Mutations in a minibinder against tubulin-specific chaperone A

The target was tubulin-specific chaperone A from Dacrymycetaceae.

Target sequence: MSDSKTLRNQLRIKTGVVNRLGKEHALYMKEAEENTRKVDTLVSSGTADEWDVKAAKRLQDESGRMIVDVRERLEKAADDLRDLVASTVGEPGVGESEEWANADKALELLAA

Starting binder sequence: MSESDDDEQRSRRIKFIVEQLQELQKDLQNLKEDGSSSEDARQIIEEIEALVRELLDILRAYERAQ

Backbone model:
């Protein structure tokens, strides 16, 4: 049952999961940077209202939680894909397939 | 920095989720055309469910900020 098409489909689907989670991670990293800059600006002004600083810190905390969650999901998805890439590298019609190359590349980009 | 910055971040999150859902819908349609297994389709549906749950969380947080 685990023929070449079945394995290539699994590679494609799991690669999609990794790529989508990677994009989501980048989104929250950008938000975290924006939120940290907002907190730093308010604190360094020396004149910001206490409520404004507290609200900005809440946003910073929220983005940090989103990053942790996405990173955990990405690690699990990457491990799953890595196992499939390793188990299929020698399979005729699979190890040389475009799907395998895309999966391997997704894991390389993630490690960078 | 203003409350409009918070609205802008939420809008970007929503737009991102909608774009991912659109991509997943296309993936699901392609699986139907390929005659792929129901297990492959289930994996895509699970991703859709997770994104919908995330979207609902964002919308609930927006209502609390009102």

All structures and binding changes below came from computational assessment of predicted interfaces, and none was measured.

Design 1. When R12H, R13W and E54K were made, the binder was predicted to bind less well than the starting sequence, which remained the baseline. In the binder's first helix, Arg12 had formed a salt bridge with target Glu34, and Arg13 with target Glu31 and Glu62. His12 only grazed the target, while Trp13 lay against target Glu24, Leu27 and Tyr28 and hydrogen-bonded to Glu31. In the second helix, Lys54 removed a like-charge pairing with target Glu24 and bridged to Glu31. These gains apparently did not offset the lost arginine bridges on this acidic patch.

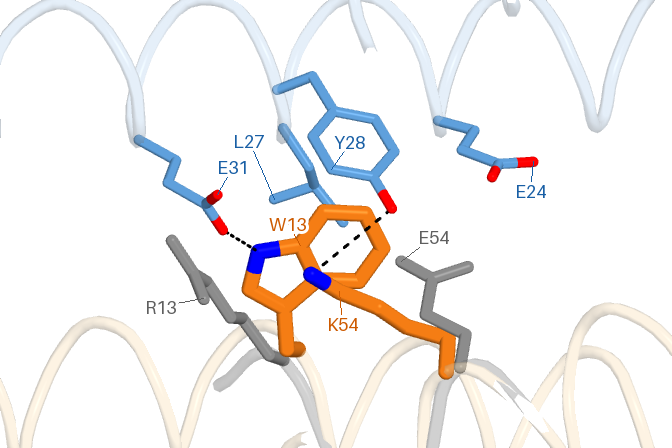
R13W and E54K near target Glu24, Leu27, Tyr28 and Glu31, with the old binder laid onto the new pose; old side chains are gray, new ones orange and target residues blue. In every panel, a dashed line is a polar contact in that particular model; the text counts only contacts that most of the models share.

Design 2. With R13I, E47V and E54H included, the binder was predicted to fall far below the baseline. No reliable pose emerged, so the new contacts were unknown. Isoleucine could not reproduce the salt bridges of binder Arg13, nor valine the bridge from second-helix Glu47 to target Arg20. Removing charge pairs from both helices may have left the binder poorly anchored.

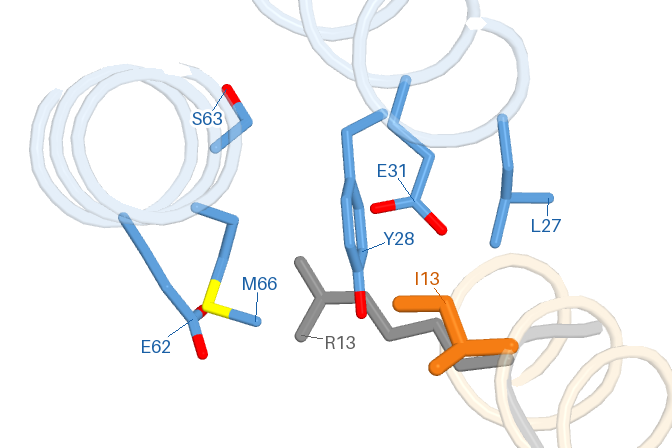
R13I, with the variant laid onto the earlier pose, among target Leu27, Tyr28, Glu31, Glu62, Ser63 and Met66.

Design 3. The D5L, Q20M form gripped the target more tightly in the model and became the baseline. In the binder's N-terminal loop, Asp5 had made no stable contact, and Leu5 only brushed target Glu31 and Leu59. In the first helix, Gln20 had rested against target Arg20, whereas Met20 reached Lys23 as well. A flexible, nonpolar side chain plausibly suited the aliphatic stems of these basic residues, although neither mutation was tested alone.

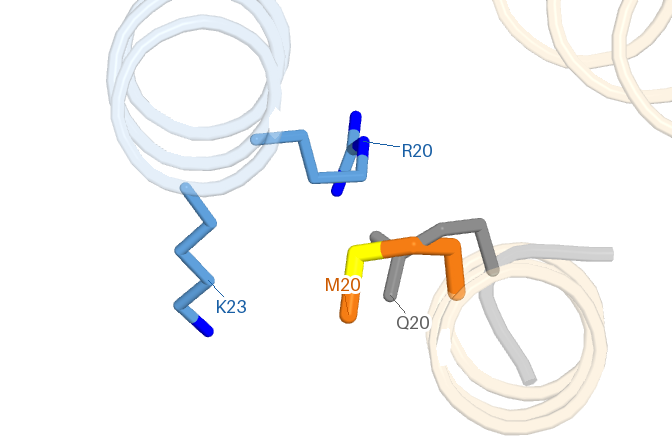
Q20M beside target Arg20 and Lys23.

Design 4. When S4D and R12E were introduced, predicted binding was about equal to the baseline's, and neither was kept. Loop residue Asp4 retained the serine's contact with target Leu59, added Ala55 and formed a salt bridge with Arg58. Binder Glu12 gave up the arginine's bridge to target Glu34 but also its unfavorable proximity to Lys30. Gains and losses may have canceled.

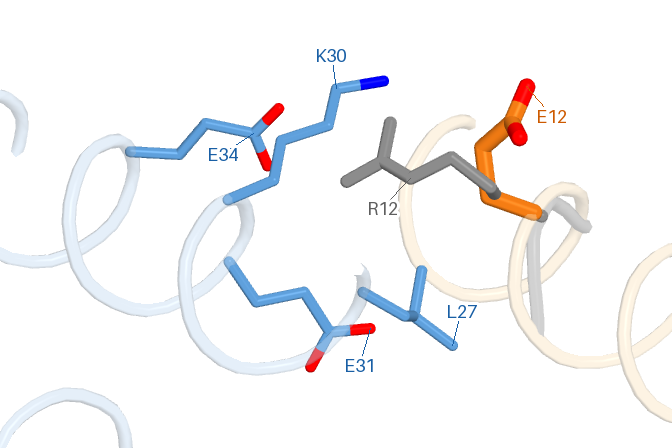
R12E with target Leu27, Lys30, Glu31 and Glu34.

Design 5. With S2V, R12E and I44V, the binder was expected to track the baseline closely, and the baseline stood. Val2 lost the serine's faint contact with target Glu62, and second-helix Val44 met target Ile13 as isoleucine had. Binder Glu12 again only skimmed target Leu27 and Lys30. Because the charge reversal was tolerated without Asp4, the bridge from binder Arg12 appeared dispensable.

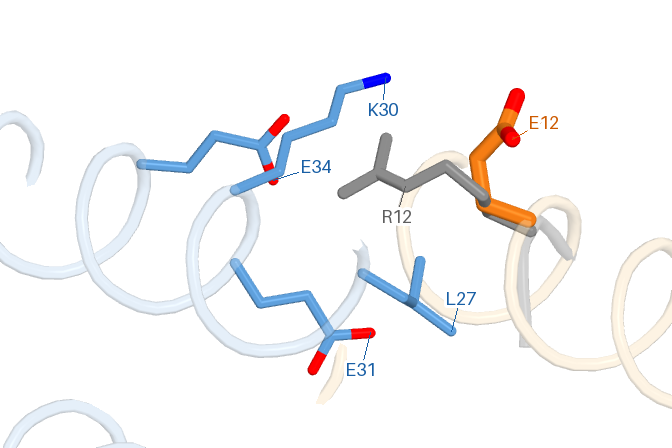
R12E near target Leu27, Lys30, Glu31 and Glu34.

Design 6. The S4Q, R13L, E47D form had a far weaker predicted grip and was discarded. Binder Gln4 lost contact with target Leu59. Leu13 nestled against target Leu27, Tyr28 and Glu31 but could not keep the arginine's salt bridge to Glu31. The shorter Asp47 still bridged to target Arg20, although binder Glu23 no longer did. Nonpolar contact at position 13 seemed a poor substitute for charge, but the other mutations may have contributed.

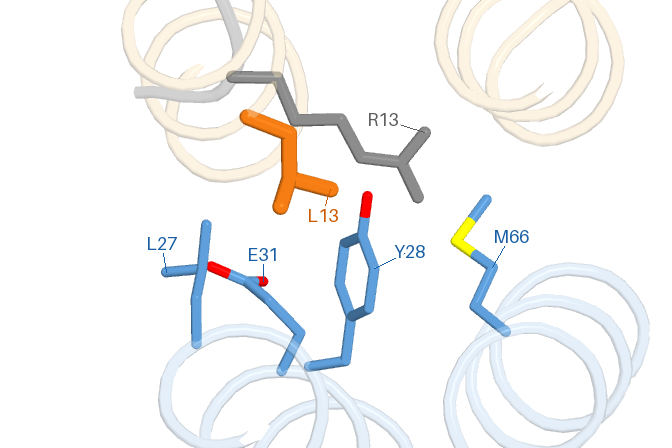
R13L among target Leu27, Tyr28, Glu31 and Met66.

Design 7. When S36A, L51W and E54M were made, the binder was predicted to bind better, and this design became the baseline. In the loop between the binder's helices, Ala36 gave up the serine's hydrogen bond to target Asn9. In the second helix, neither Leu51 nor Glu54 had held a lasting contact in the preceding baseline. Trp51 now lay against target Glu24, and Met54 lightly touched Glu24 and Tyr28. The broad indole ring and the removal of an acid near Glu24 were both plausible benefits, but their effects were not separated.

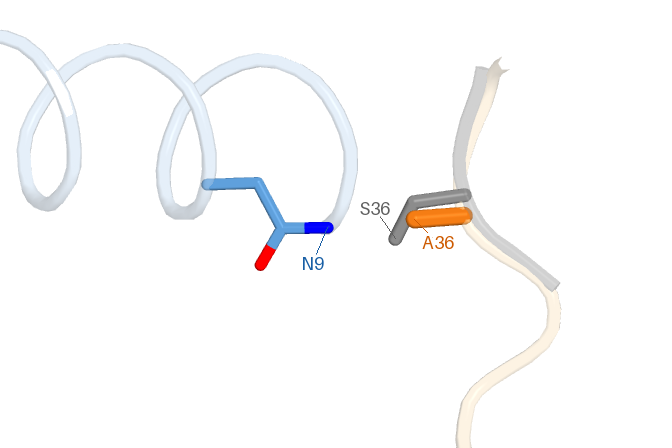
S36A beside target Asn9.

Design 8. With D6A and N30E included, predicted binding stayed level with the baseline, and neither was retained. Binder Asp6 had formed a salt bridge with target Lys38. Ala6 instead contacted target Leu59, while neighboring Leu5 settled against target Glu34 and Lys38, suggesting that the loop could trade one arrangement for another. First-helix position 30 stayed clear of the target with either residue.

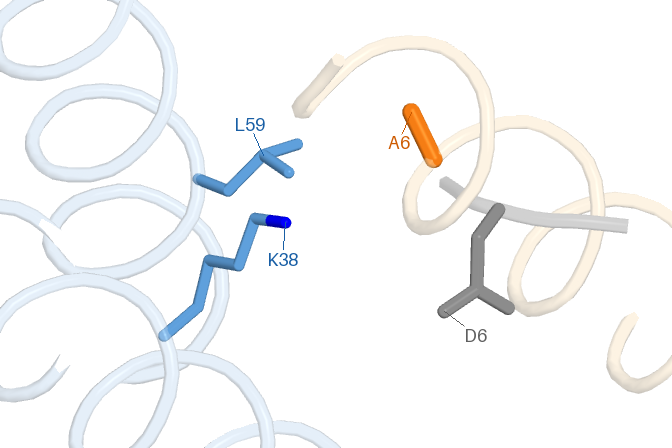
D6A with target Lys38 and Leu59.

Design 9. The L31F, I48M form gripped about as tightly in the model and was not adopted. Late in the binder's first helix, Leu31 had contacted target Asn9, and the larger Phe31 also covered target Arg12 and Ile13. Second-helix position 48 remained out of contact. The added aromatic surface brought no evident benefit.

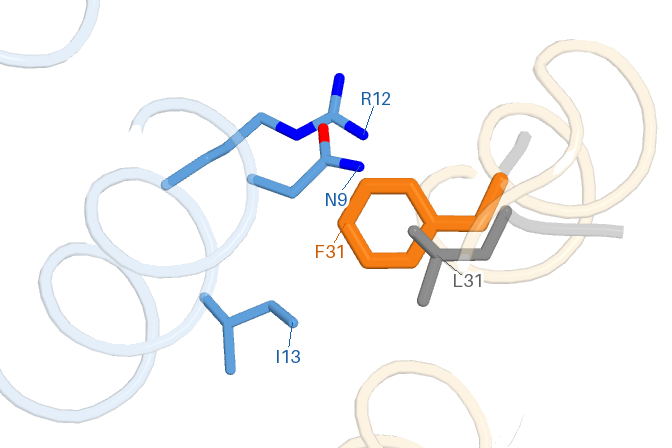
L31F against target Asn9, Arg12 and Ile13.

Design 10. When S37A and D40N were made, predicted binding was far worse, and both were dropped. Early in the binder's second helix, Asn40 kept the aspartate's contact with target Ile13 but lost its hydrogen bond to Gln10. Binder Asp34 exchanged a backbone hydrogen bond to target Lys5 for a salt bridge. Loop position 37 engaged the target with neither residue. Serine and aspartate often stabilize the start of a helix, so the cost may have arisen within the binder.

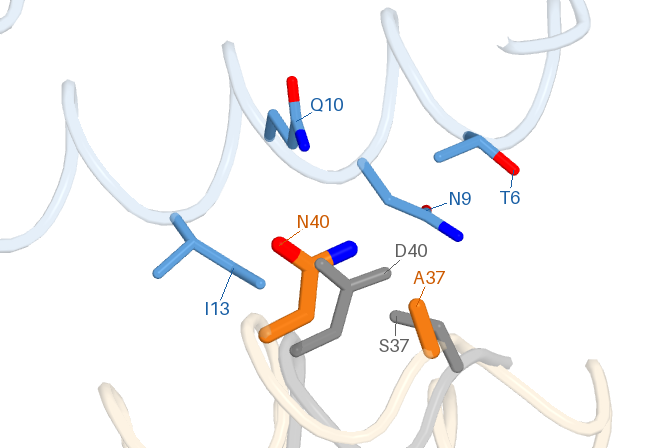
D40N and S37A, shown with target Thr6, Asn9, Gln10 and Ile13.

Design 11. With S2V and D40N, the binder was expected to match the baseline, which was retained. Binder position 2 stayed away from the target. Asn40 again lacked the hydrogen bond to target Gln10 but lay against Asn9, Gln10 and Ile13. That bond therefore seemed nonessential, implicating S37A, alone or together with D40N, in the preceding decline.

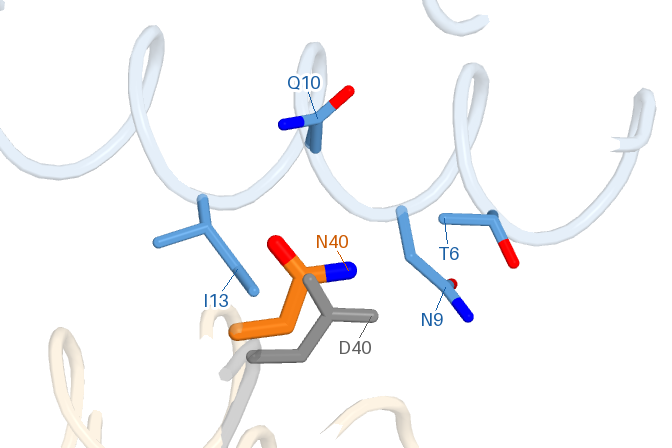
D40N near target Thr6, Asn9, Gln10 and Ile13.

Design 12. The D27V, D40N, A65G form held the target far less tightly in the model and was set aside. First-helix Asp27 had only grazed target Arg20, and Val27 made no persistent contact. Binder Asn40 touched only target Ile13, and position 65, at the end of the second helix, remained unengaged. The contacts did not explain so large a decline. Valine removed an acid near the target's arginines, and both valine and glycine favor helices only weakly, so either could have mattered.

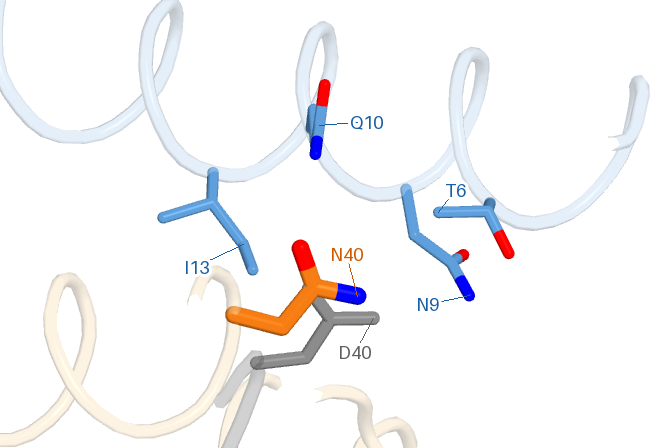
D40N with target Thr6, Asn9, Gln10 and Ile13.

Design 13. When R13Y, L24K and E47Q were introduced, predicted binding fell far below the baseline, and none was kept. The binder could not be placed reliably. Neutral Tyr13 and Gln47 could not sustain the salt bridges to target Glu31 and Arg20, respectively. Lys24 also put a positive charge where first-helix Leu24 had rested against target Arg20. Each change plausibly worsened the charge match.

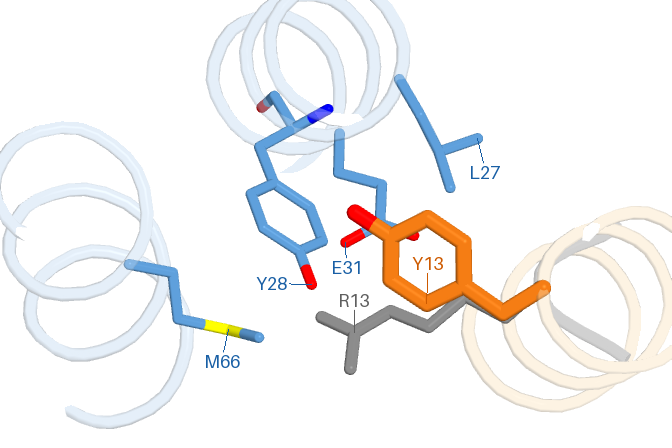
R13Y, with the variant laid onto the earlier pose, among target Leu27, Tyr28, Glu31 and Met66.

Design 14. With N30E and L31F, the binder stayed close to the baseline in predicted affinity, and neither was carried forward. Binder Glu30 formed a salt bridge with target Arg12 that the asparagine had lacked, and binder Asp27 joined it. Phe31 again spread from target Asn9 onto Arg12 and Ile13. Exposed salt bridges compete with water, which may explain why these added so little.

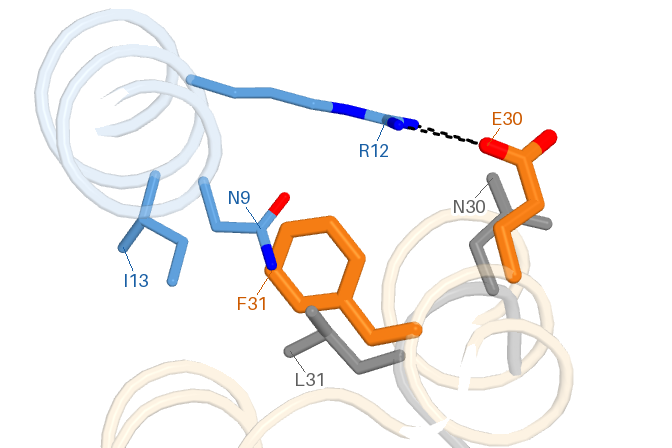
L31F and N30E beside target Asn9, Arg12 and Ile13.

Design 15. The D40E, E47P form had a much weaker computed grip and was discarded. Binder Glu40 touched target Gln10 and Ile13 without the aspartate's hydrogen bond. Pro47 lost both the glutamate's packing and its salt bridge with target Arg20. Since proline also disrupts backbone hydrogen bonding in mid-helix, E47P was the likelier cause, though it was not isolated.

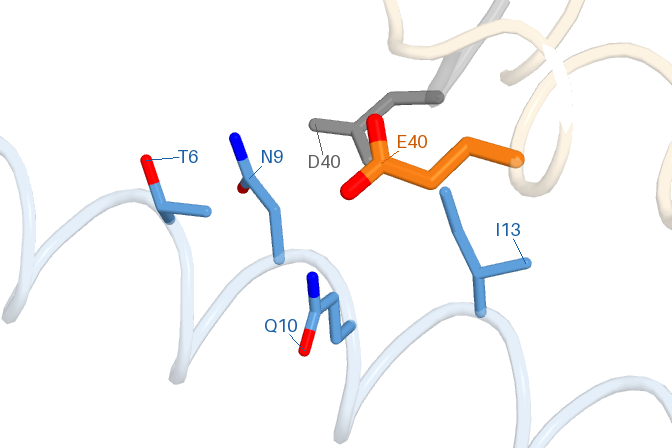
D40E near target Thr6, Asn9, Gln10 and Ile13.

Design 16. When S2V, D6A and E8K were made, the binder was predicted to bind about equally well, leaving the baseline unchanged. Binder positions 2 and 8 made no stable contact before or after. Ala6 again exchanged the salt bridge with target Lys38 for contact with Leu59, and binder Leu5 moved against target Glu34 and Lys38, consistent with an adaptable loop.

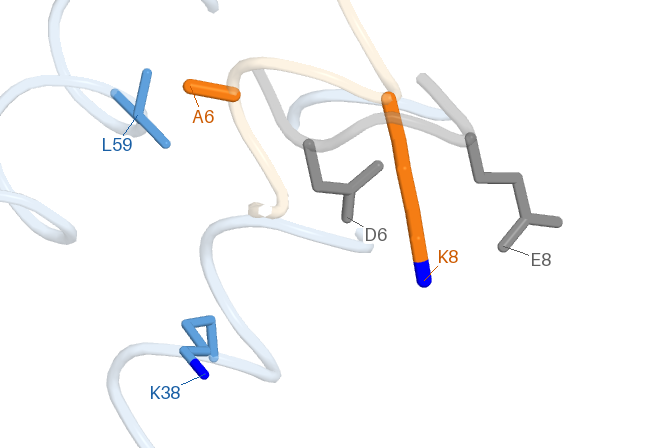
D6A and E8K, shown with target Lys38 and Leu59.

Design 17. With S2V, N30E and D40N, predicted binding again tracked the baseline, and none was adopted. Binder Val2 remained unengaged, and Glu30 bridged to target Arg12. Asn40 hydrogen-bonded to the backbone of target Thr6 in place of Gln10 and touched Asn9, Gln10 and Ile13. This end of the interface seemed to accept several polar arrangements without rewarding them.

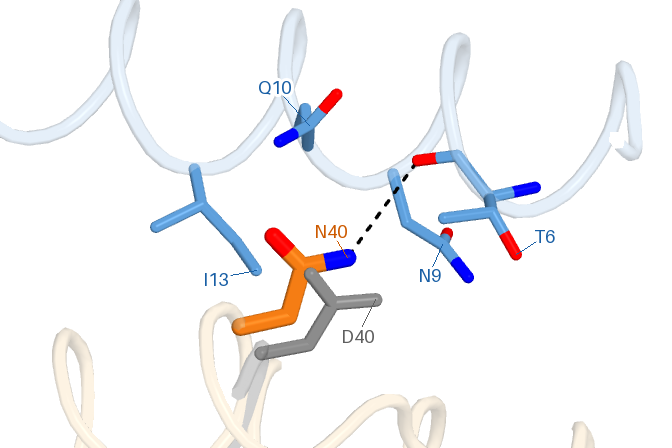
D40N among target Thr6, Asn9, Gln10 and Ile13.

Design 18. The E3T, S4A form gripped about as tightly in the model, and the baseline stood. Binder position 3 made no lasting contact with either residue, while Ala4 reduced the serine's contact with target Leu59 to a light touch. These loop side chains apparently contributed little.

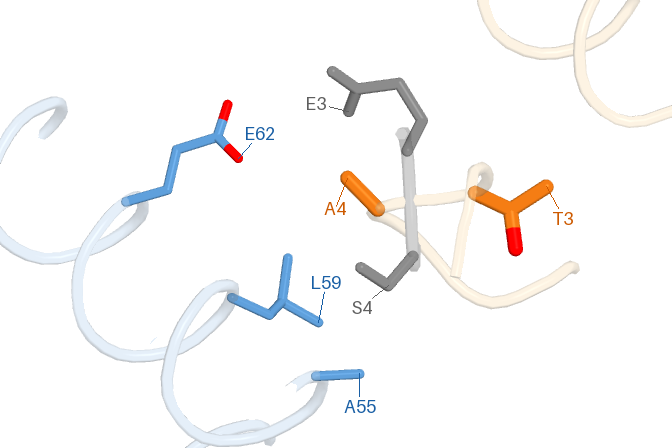
S4A and E3T near target Ala55, Leu59 and Glu62.

Design 19. When Q9V and W51R were made, the binder was predicted to bind less well, and neither was kept. First-helix Gln9 had hydrogen-bonded to target Glu34 and Asn35, whereas nonpolar Val9 only rested against Glu31. Binder Arg51 replaced the tryptophan's packing against target Glu24 with a salt bridge. That charge pair apparently did not make up for the lost hydrogen bonds, the lost ring, or both.

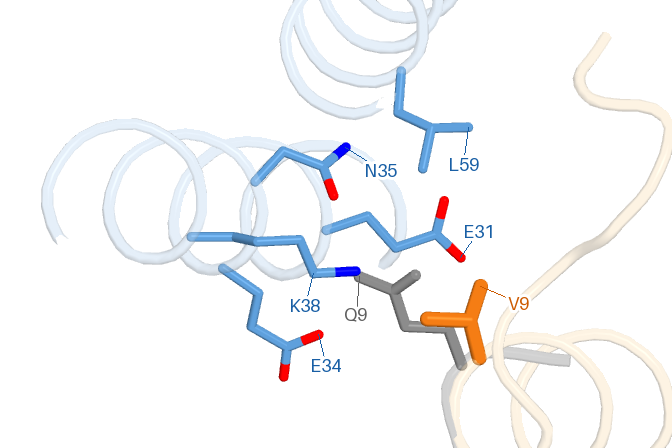
Q9V with target Glu31, Glu34, Asn35, Lys38 and Leu59.

Design 7 was the best overall, carrying D5L, Q20M, S36A, L51W and E54M. It was predicted to bind far better than the starting sequence, with a confidently modeled interface.

Final binder sequence: MSESLDDEQRSRRIKFIVEMLQELQKDLQNLKEDGASSEDARQIIEEIEAWVRMLLDILRAYERAQ

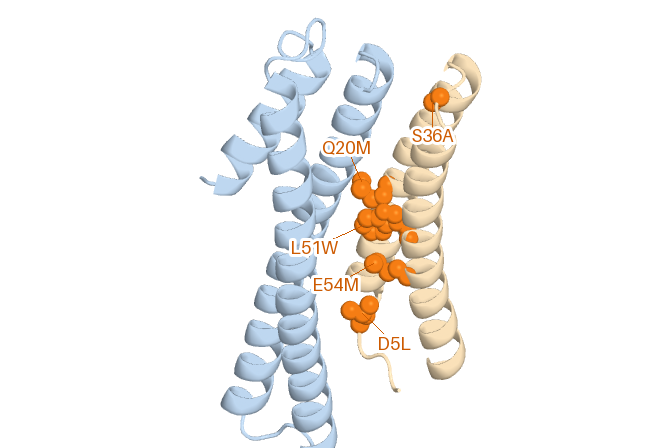
The whole final complex, with the target pale blue, the binder pale orange and side chains that differ from the start as orange spheres.

The predictions favored a binder that matched the charges along the target's helical face, with Arg13 opposite target Glu31 and Glu47 opposite target Arg20. Every design that replaced either residue scored lower, though always with other mutations present. Target Arg20 was also met by binder Glu23, Met20 and Leu24. Binder Phe16 covered target Lys23, Glu24 and Leu27, and the polar Gln9 reached Glu34 and Asn35. The improved designs added nonpolar side chains, notably Met20 against target Arg20 and Trp51 against target Glu24, with uncharged Met54 nearby. Near target Ile13, the model accepted aspartate or, in some combinations, asparagine at binder position 40, and isoleucine or valine at 44.

The N-terminal loop tolerated varied mutations, and extra bulk at binder position 31 or extra salt bridges to target Arg12 brought no predicted gain. The predictions argued against combinations that removed the central charge pairs, placed a positive charge beside target Arg20, or risked the binder's helices through proline, glycine or loss of Ser37.